# Design review: a nanobody against an Actinomycetota toxin

The target was the cytotoxic translational repressor of a toxin-antitoxin stability system from Actinomycetota, and the starting design was a nanobody (VHH) modelled against its N-terminal stretch and a segment farther along the chain.

Target sequence: MTWELTFLPEARDDLRALDGSQRLRVMKALAKVQTNPLPASEGGYGKPLGNKRMSQLSGLMKVKLKKDGIRIVYKVERVEHAMRVVVIGLRCDDEVYREALKRRESHGL

Starting nanobody: QLQLVESGGGLVQAGGSMRLSCAASRNIGHYAMGWHRQAPGKQRELVAKIYPDNIYYADSVKGRFTISRDNTKNTVYLQMNSLKVEDTAVYYCAARRLGHDLAYWGQGTQVTVSS

A model of the two together, with the target as the first chain:
Amino acid sequence: MTWELTFLPEARDDLRALDGSQRLRVMKALAKVQTNPLPASEGGYGKPLGNKRMSQLSGLMKVKLKKDGIRIVYKVERVEHAMRVVVIGLRCDDEVYREALKRRESHGL
Amino acid sequence: QLQLVESGGGLVQAGGSMRLSCAASRNIGHYAMGWHRQAPGKQRELVAKIYPDNIYYADSVKGRFTISRDNTKNTVYLQMNSLKVEDTAVYYCAARRLGHDLAYWGQGTQVTVSS
Repeated sequence: MTWELTFLPEARDDLRALDGSQRLRVMKALAKVQTNPLPASEGGYGKPLGNKRMSQLSGLMKVKLKKDGIRIVYKVERVEHAMRVVVIGLRCDDEVYREALKRRESHGL
Repeated sequence: QLQLVESGGGLVQAGGSMRLSCAASRNIGHYAMGWHRQAPGKQRELVAKIYPDNIYYADSVKGRFTISRDNTKNTVYLQMNSLKVEDTAVYYCAARRLGHDLAYWGQGTQVTVSS
């Protein structure tokens, strides 16, 4: 049961900024997660973000392509049966998570 | 500027069938197309969605409703069988360009299921 994959406008820009081989690897990873993007505690592939120091990340999930140094942050939209990509970045964890919070705030997520 | 116009709603007895149509103003091949419904005082809920390589149904309608599309007519259909009083709602056609998060909505068509 595959969920619809959508991207924030800024995340589409992130995807365009990757080289062709990186873009293909990102899309392959998302296609896998898209089959069940729910948190692992609910049987999905999702790895939740958020802890007591970064509680503002609660509700967001991560995907890491360790070999490529690429980090992806997404949100599950349960009502719409969709997976919404928030950030795709080549930056360190802190920078990617800060950008995710910024985009979350600007889009009212 | 995608415009969506629903038709086919009306009054039907419980256990009956009805087919809704959604005519799009242009080609729908690059869109995820769906049907939502909203009963008075309730939140709008997703009923069915069709997009490349996938169809989704809400549990409440699975096995009773069928979504389909005809790309040559730019039209999406919702065949509703074994209708129940709780299916009474305004039904909205929705479209989202693949990979985008902006949705286009029709004006809705009333479906009333009488006991």

Numbering runs sequentially along each chain and follows no antibody scheme. All structures and binding effects described here were computed, not measured, and could be mistaken.

From CDR2, K49 formed a salt bridge with target E4 and hydrogen-bonded to the backbone of target E80 and H81. Its neighbours Y51, N54 and Y56 lay against target M1, T2, E4 and H81. From CDR3, R96 paired with target E4 and E80, G99 bonded to the backbone of target F7, H100 rested on target R12, and D101 paired with target R84. Framework H36 added a hydrogen bond to target E80.

Each mutant was made from the current lead, the best design up to that point, and compared with it.

## CDR3 beside target F7 and R12

The first mutant combined G99Y and H100S, replacing the glycine bonded to target F7 and the histidine lying on target R12. It was predicted to bind far more weakly than the start. No reliable binding arrangement emerged. Tyrosine may have crowded the close approach of the backbones, and serine may have been too short to cover the arginine, but the effects could not be separated.

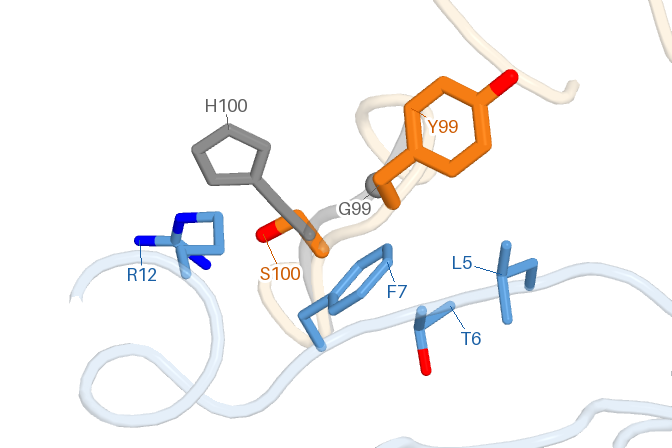
G99Y and H100S beside target L5, T6, F7 and R12, with old side chains in gray, new ones in orange and target residues in blue. Dashes in these pictures mark polar contacts in a single prediction; the text goes by what most predictions agree on, which may be fewer bonds.

L102E put an acid in place of a CDR3 leucine that had no lasting contact with the target. The mutant scored far below the start and could not be placed with confidence. The contacts did not explain the loss.

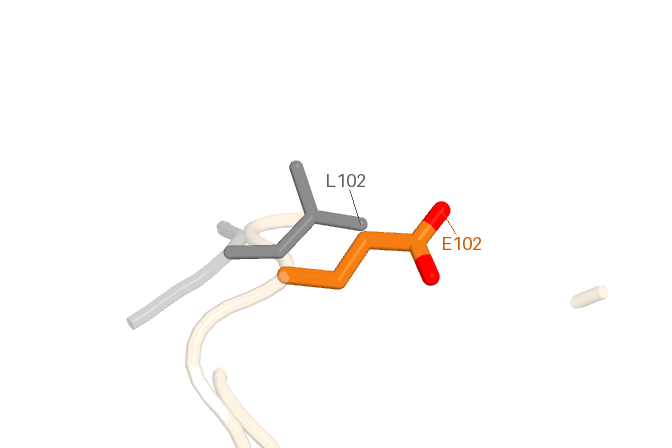
L102E, with no target residue near enough to be drawn.

## CDR2 at the target's N-terminus, and CDR3 at its arginines

N54H changed a CDR2 asparagine that leaned on target T2 and hydrogen-bonded to its backbone. Predicted binding was much weaker, and the complex became uncertain. A bulkier ring may have fitted poorly where the small amide had reached the main chain.

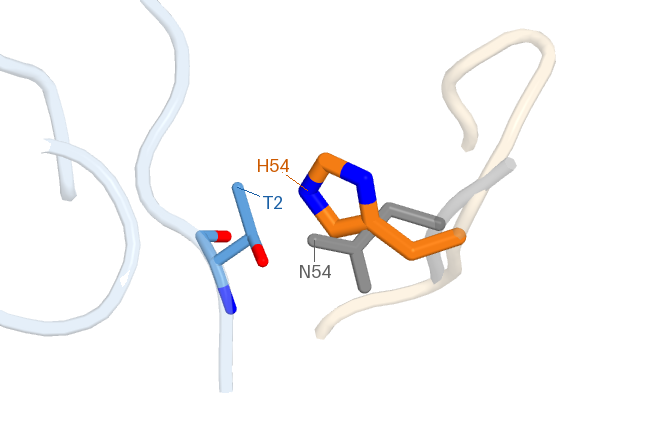
N54H next to target T2.

Y51F and D101S were tried together. Binder Y51 had rested on target E4 and bonded to the backbone of target T2 and E4, while D101 had formed the salt bridge with target R84. The modelled interface deteriorated sharply, leaving no dependable placement. The pair removed a hydroxyl and a negative charge, and either loss could have contributed.

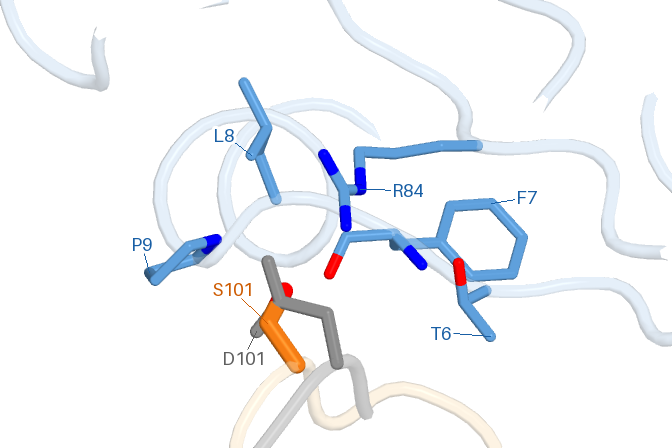
D101S among target T6, F7, L8, P9 and R84.

H100R exchanged the CDR3 histidine on target R12 for an arginine. This mutant was predicted to bind far more weakly than the start. Its contacts could not be established, but a long, positive side chain would plausibly be repelled by the target's arginine.

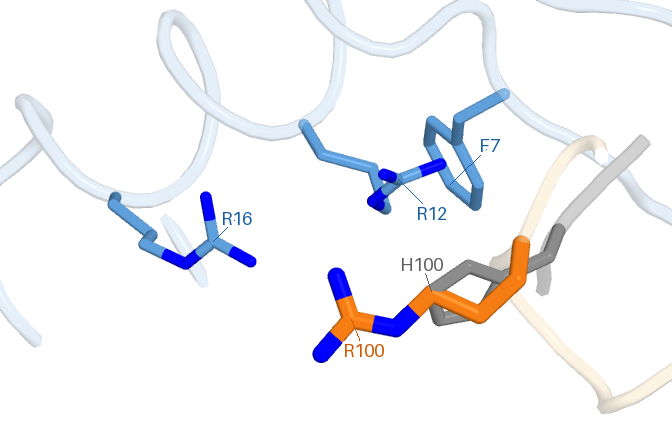
H100R near target F7, R12 and R16.

Y51W replaced the CDR2 tyrosine that bonded to the backbone of target T2 and E4. Predicted binding was much stronger, and this mutant became the current lead. W51 lay across target T2, W3 and E4. The tyrosine's hydrogen bonds were gone, as was the one from binder N54 to target T2, so the broad indole surface apparently more than repaid them. Exposed hydrogen bonds often contribute little because water can supply equivalent ones.

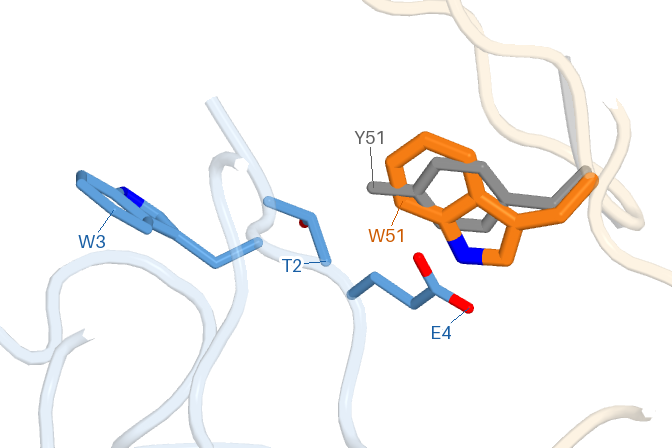
Y51W against target T2, W3 and E4.

H100E placed an acid where the histidine, in the current lead, both rested on target R12 and hydrogen-bonded to it. The mutant scored far below that lead. E100 only grazed target T6, F7 and R12. An opposite charge was evidently not enough, perhaps because flexible glutamate lacks the flat ring that histidine can lay against an arginine.

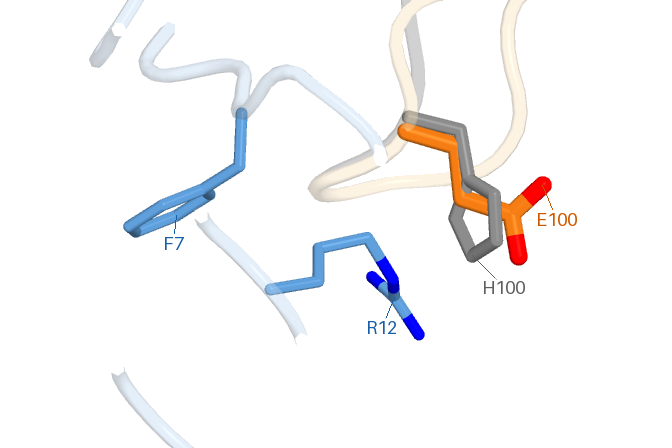
H100E beside target F7 and R12.

## Around target E80 and H81

Y56V and G99I came as a pair, altering the CDR2 tyrosine against target H81 and the CDR3 glycine bonded to target F7. Predicted binding was far weaker, with no trustworthy model of the complex. Valine offered less surface than tyrosine, and branched isoleucine probably obstructed the backbone pairing, though neither swap was tested alone.

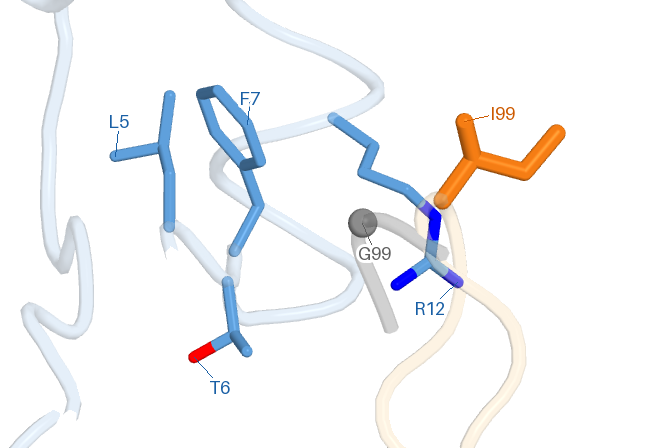
G99I near target L5, T6, F7 and R12.

K49R and R96H changed both binder residues that formed salt bridges with target E4. K49 had also bonded to the backbone of target E80 and H81, and R96 had paired with the E80 side chain. The modelled interface deteriorated greatly, and the nanobody's position was unresolved. Arginine's wider head may not have fitted the lysine site, while histidine, shorter and mostly neutral, was unlikely to sustain the salt bridges of R96.

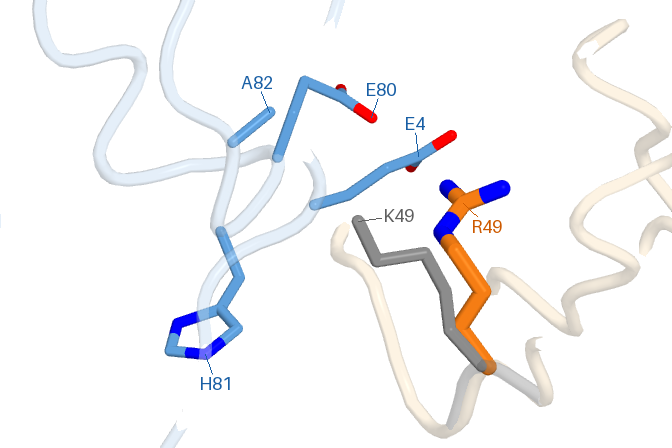
K49R among target E4, E80, H81 and A82.

A103F enlarged a CDR3 alanine that had made no consistent contact. The mutant was predicted to bind more tightly and became the current lead, carrying W51 and F103. The new ring touched target E80 only lightly. Elsewhere, binder K49 settled against target H81, and binder H36 lost its hydrogen bond to target E80. The gain may have come from a small reseating of this region as much as from the ring's own contact.

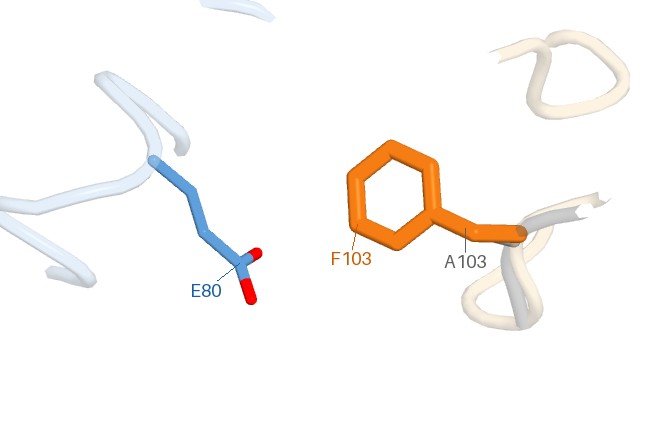
A103F beside target E80.

## The rings along the N-terminal stretch

W51H put a smaller ring in place of the CDR2 tryptophan, which now covered target W3 and E4. It scored far below the current lead and gave no convincing placement. Together with the earlier tyrosine comparison, this suggested that the site favored a large, mostly nonpolar face.

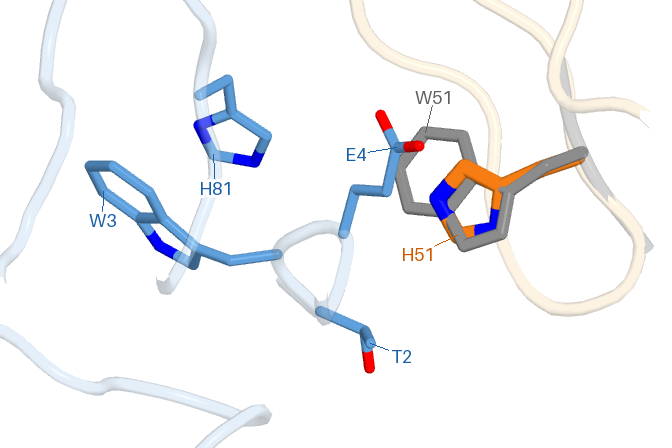
W51H near target T2, W3, E4 and H81.

H100Y offered target R12 a tyrosine instead of the histidine resting on it. Predicted binding was much weaker, and the new contacts were uncertain. With arginine, glutamate and tyrosine all losing as single swaps, the site seemed to depend on histidine's particular combination of compact ring and hydrogen-bonding ability.

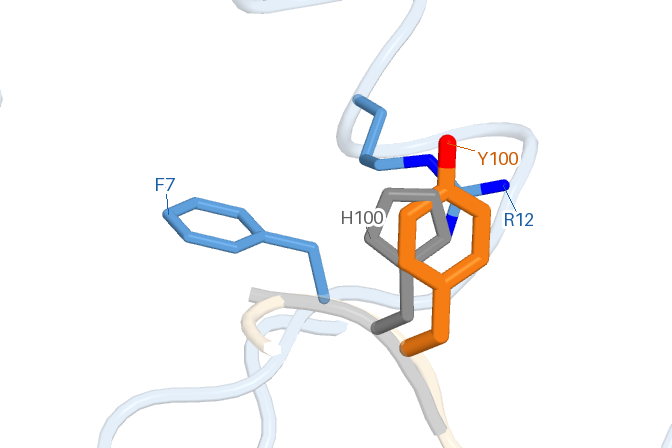
H100Y next to target F7 and R12.

## The strand from target E4 to F7

K49D and D101L reversed one binder charge and removed another. K49 had linked target E4, E80 and H81, while D101 had bonded to target T6 and lain against target R84 in a salt bridge. The mutant was predicted to bind far more weakly and had no well-defined binding mode. Aspartate probably repelled target E4, and leucine could not pair with the arginine, but their shares of the loss were unknown.

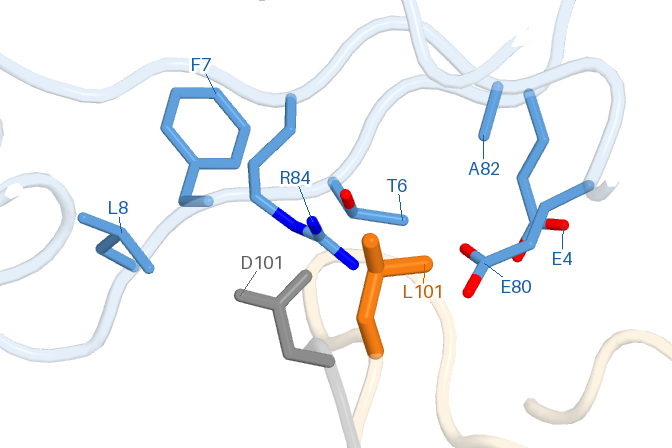
D101L with nearby target residues, including T6, F7, L8 and R84.

K49E and G99A altered the same lysine at target E4 along with the glycine bonded to target F7. The modelled interface deteriorated severely, and no reliable contacts could be read. An acid facing target E4 was a likely liability, although the alanine could also have been responsible.

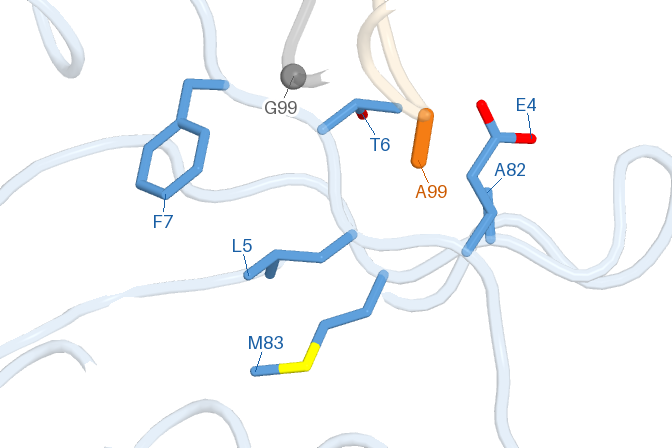
G99A with nearby target residues, including E4, L5, T6 and F7.

G99A was then made alone, adding just a methyl group where the binder's backbone met that of target F7. It scored far below the current lead. A99 pressed against target F7, but the backbone hydrogen bond disappeared, and binder K49 no longer rested on target H81. Even a minimal side chain seemed to disturb the close approach or the loop shape that glycine allowed, consistent with the losses of the mutants carrying tyrosine or isoleucine there.

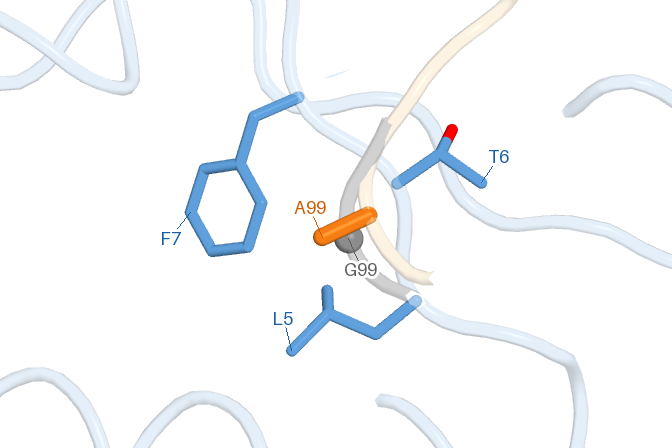
G99A beside target L5, T6 and F7.

A32S and L102E combined a swap at a CDR1 alanine that brushed target E4 with one at the CDR3 leucine that had no regular partner. Predicted binding was stronger, and both swaps entered the current lead. S32 hydrogen-bonded to target E4, while E102 still made no stable contact. The new bond was a plausible source of the gain, but A32S was never tested alone. L102E by itself had scored far below the start, and the contacts did not reveal why it was tolerated in this background.

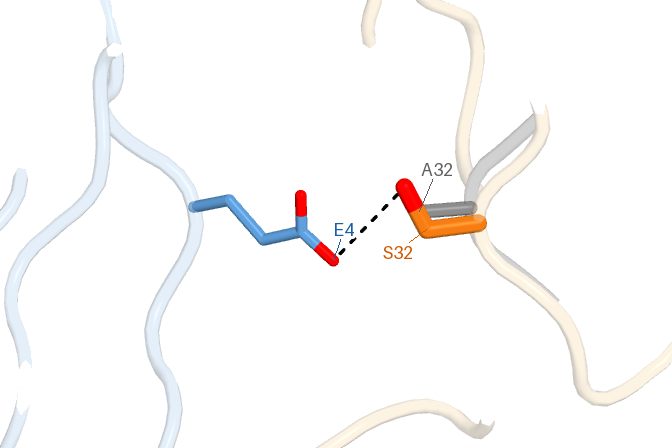
A32S next to target E4.

## The interface as a whole

The best design overall carried A32S, Y51W, L102E and A103F. It was predicted to bind far more tightly than the start, and its interface was modelled with confidence.

Final nanobody: QLQLVESGGGLVQAGGSMRLSCAASRNIGHYSMGWHRQAPGKQRELVAKIWPDNIYYADSVKGRFTISRDNTKNTVYLQMNSLKVEDTAVYYCAARRLGHDEFYWGQGTQVTVSS

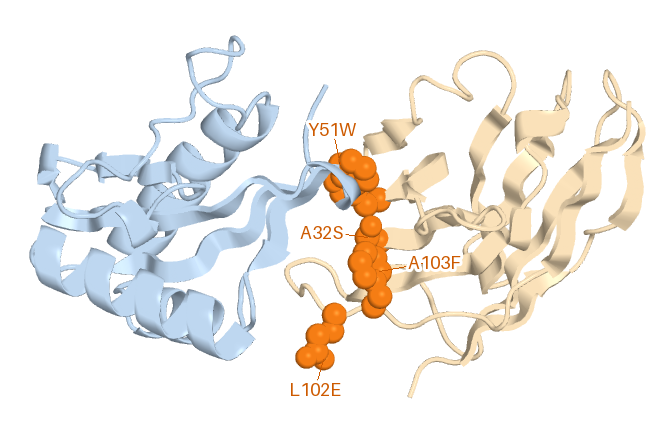
The whole final complex, with the target in pale blue, the binder in pale orange and side chains that differ from the start as orange spheres.

The predictions favored surrounding target E4 with positive charges and hydrogen-bond donors, supplied by binder K49, R96 and S32. R96 also paired with target E80, despite lying near the like charge of target R84, which binder D101 engaged. K49, R96 and D101 were only changed in double mutants, so the case for each rested partly on its contacts.

Around this charged centre, the models preferred a broad tryptophan at binder position 51, a small asparagine at 54 and a phenylalanine at 103, which finished against target E80 alongside framework L46. Binder Y56 covered target M1 and H81. Toward target F7 and R12, they favored glycine at 99 for backbone pairing and histidine at 100 against the arginine. Glutamate at 102 had no demonstrated benefit of its own.

The predictions argued against adding a side chain at binder position 99, replacing H100 on the strength of charge or aromaticity alone, shrinking the ring at 51, or disturbing the charges that faced target E4, E80 and R84.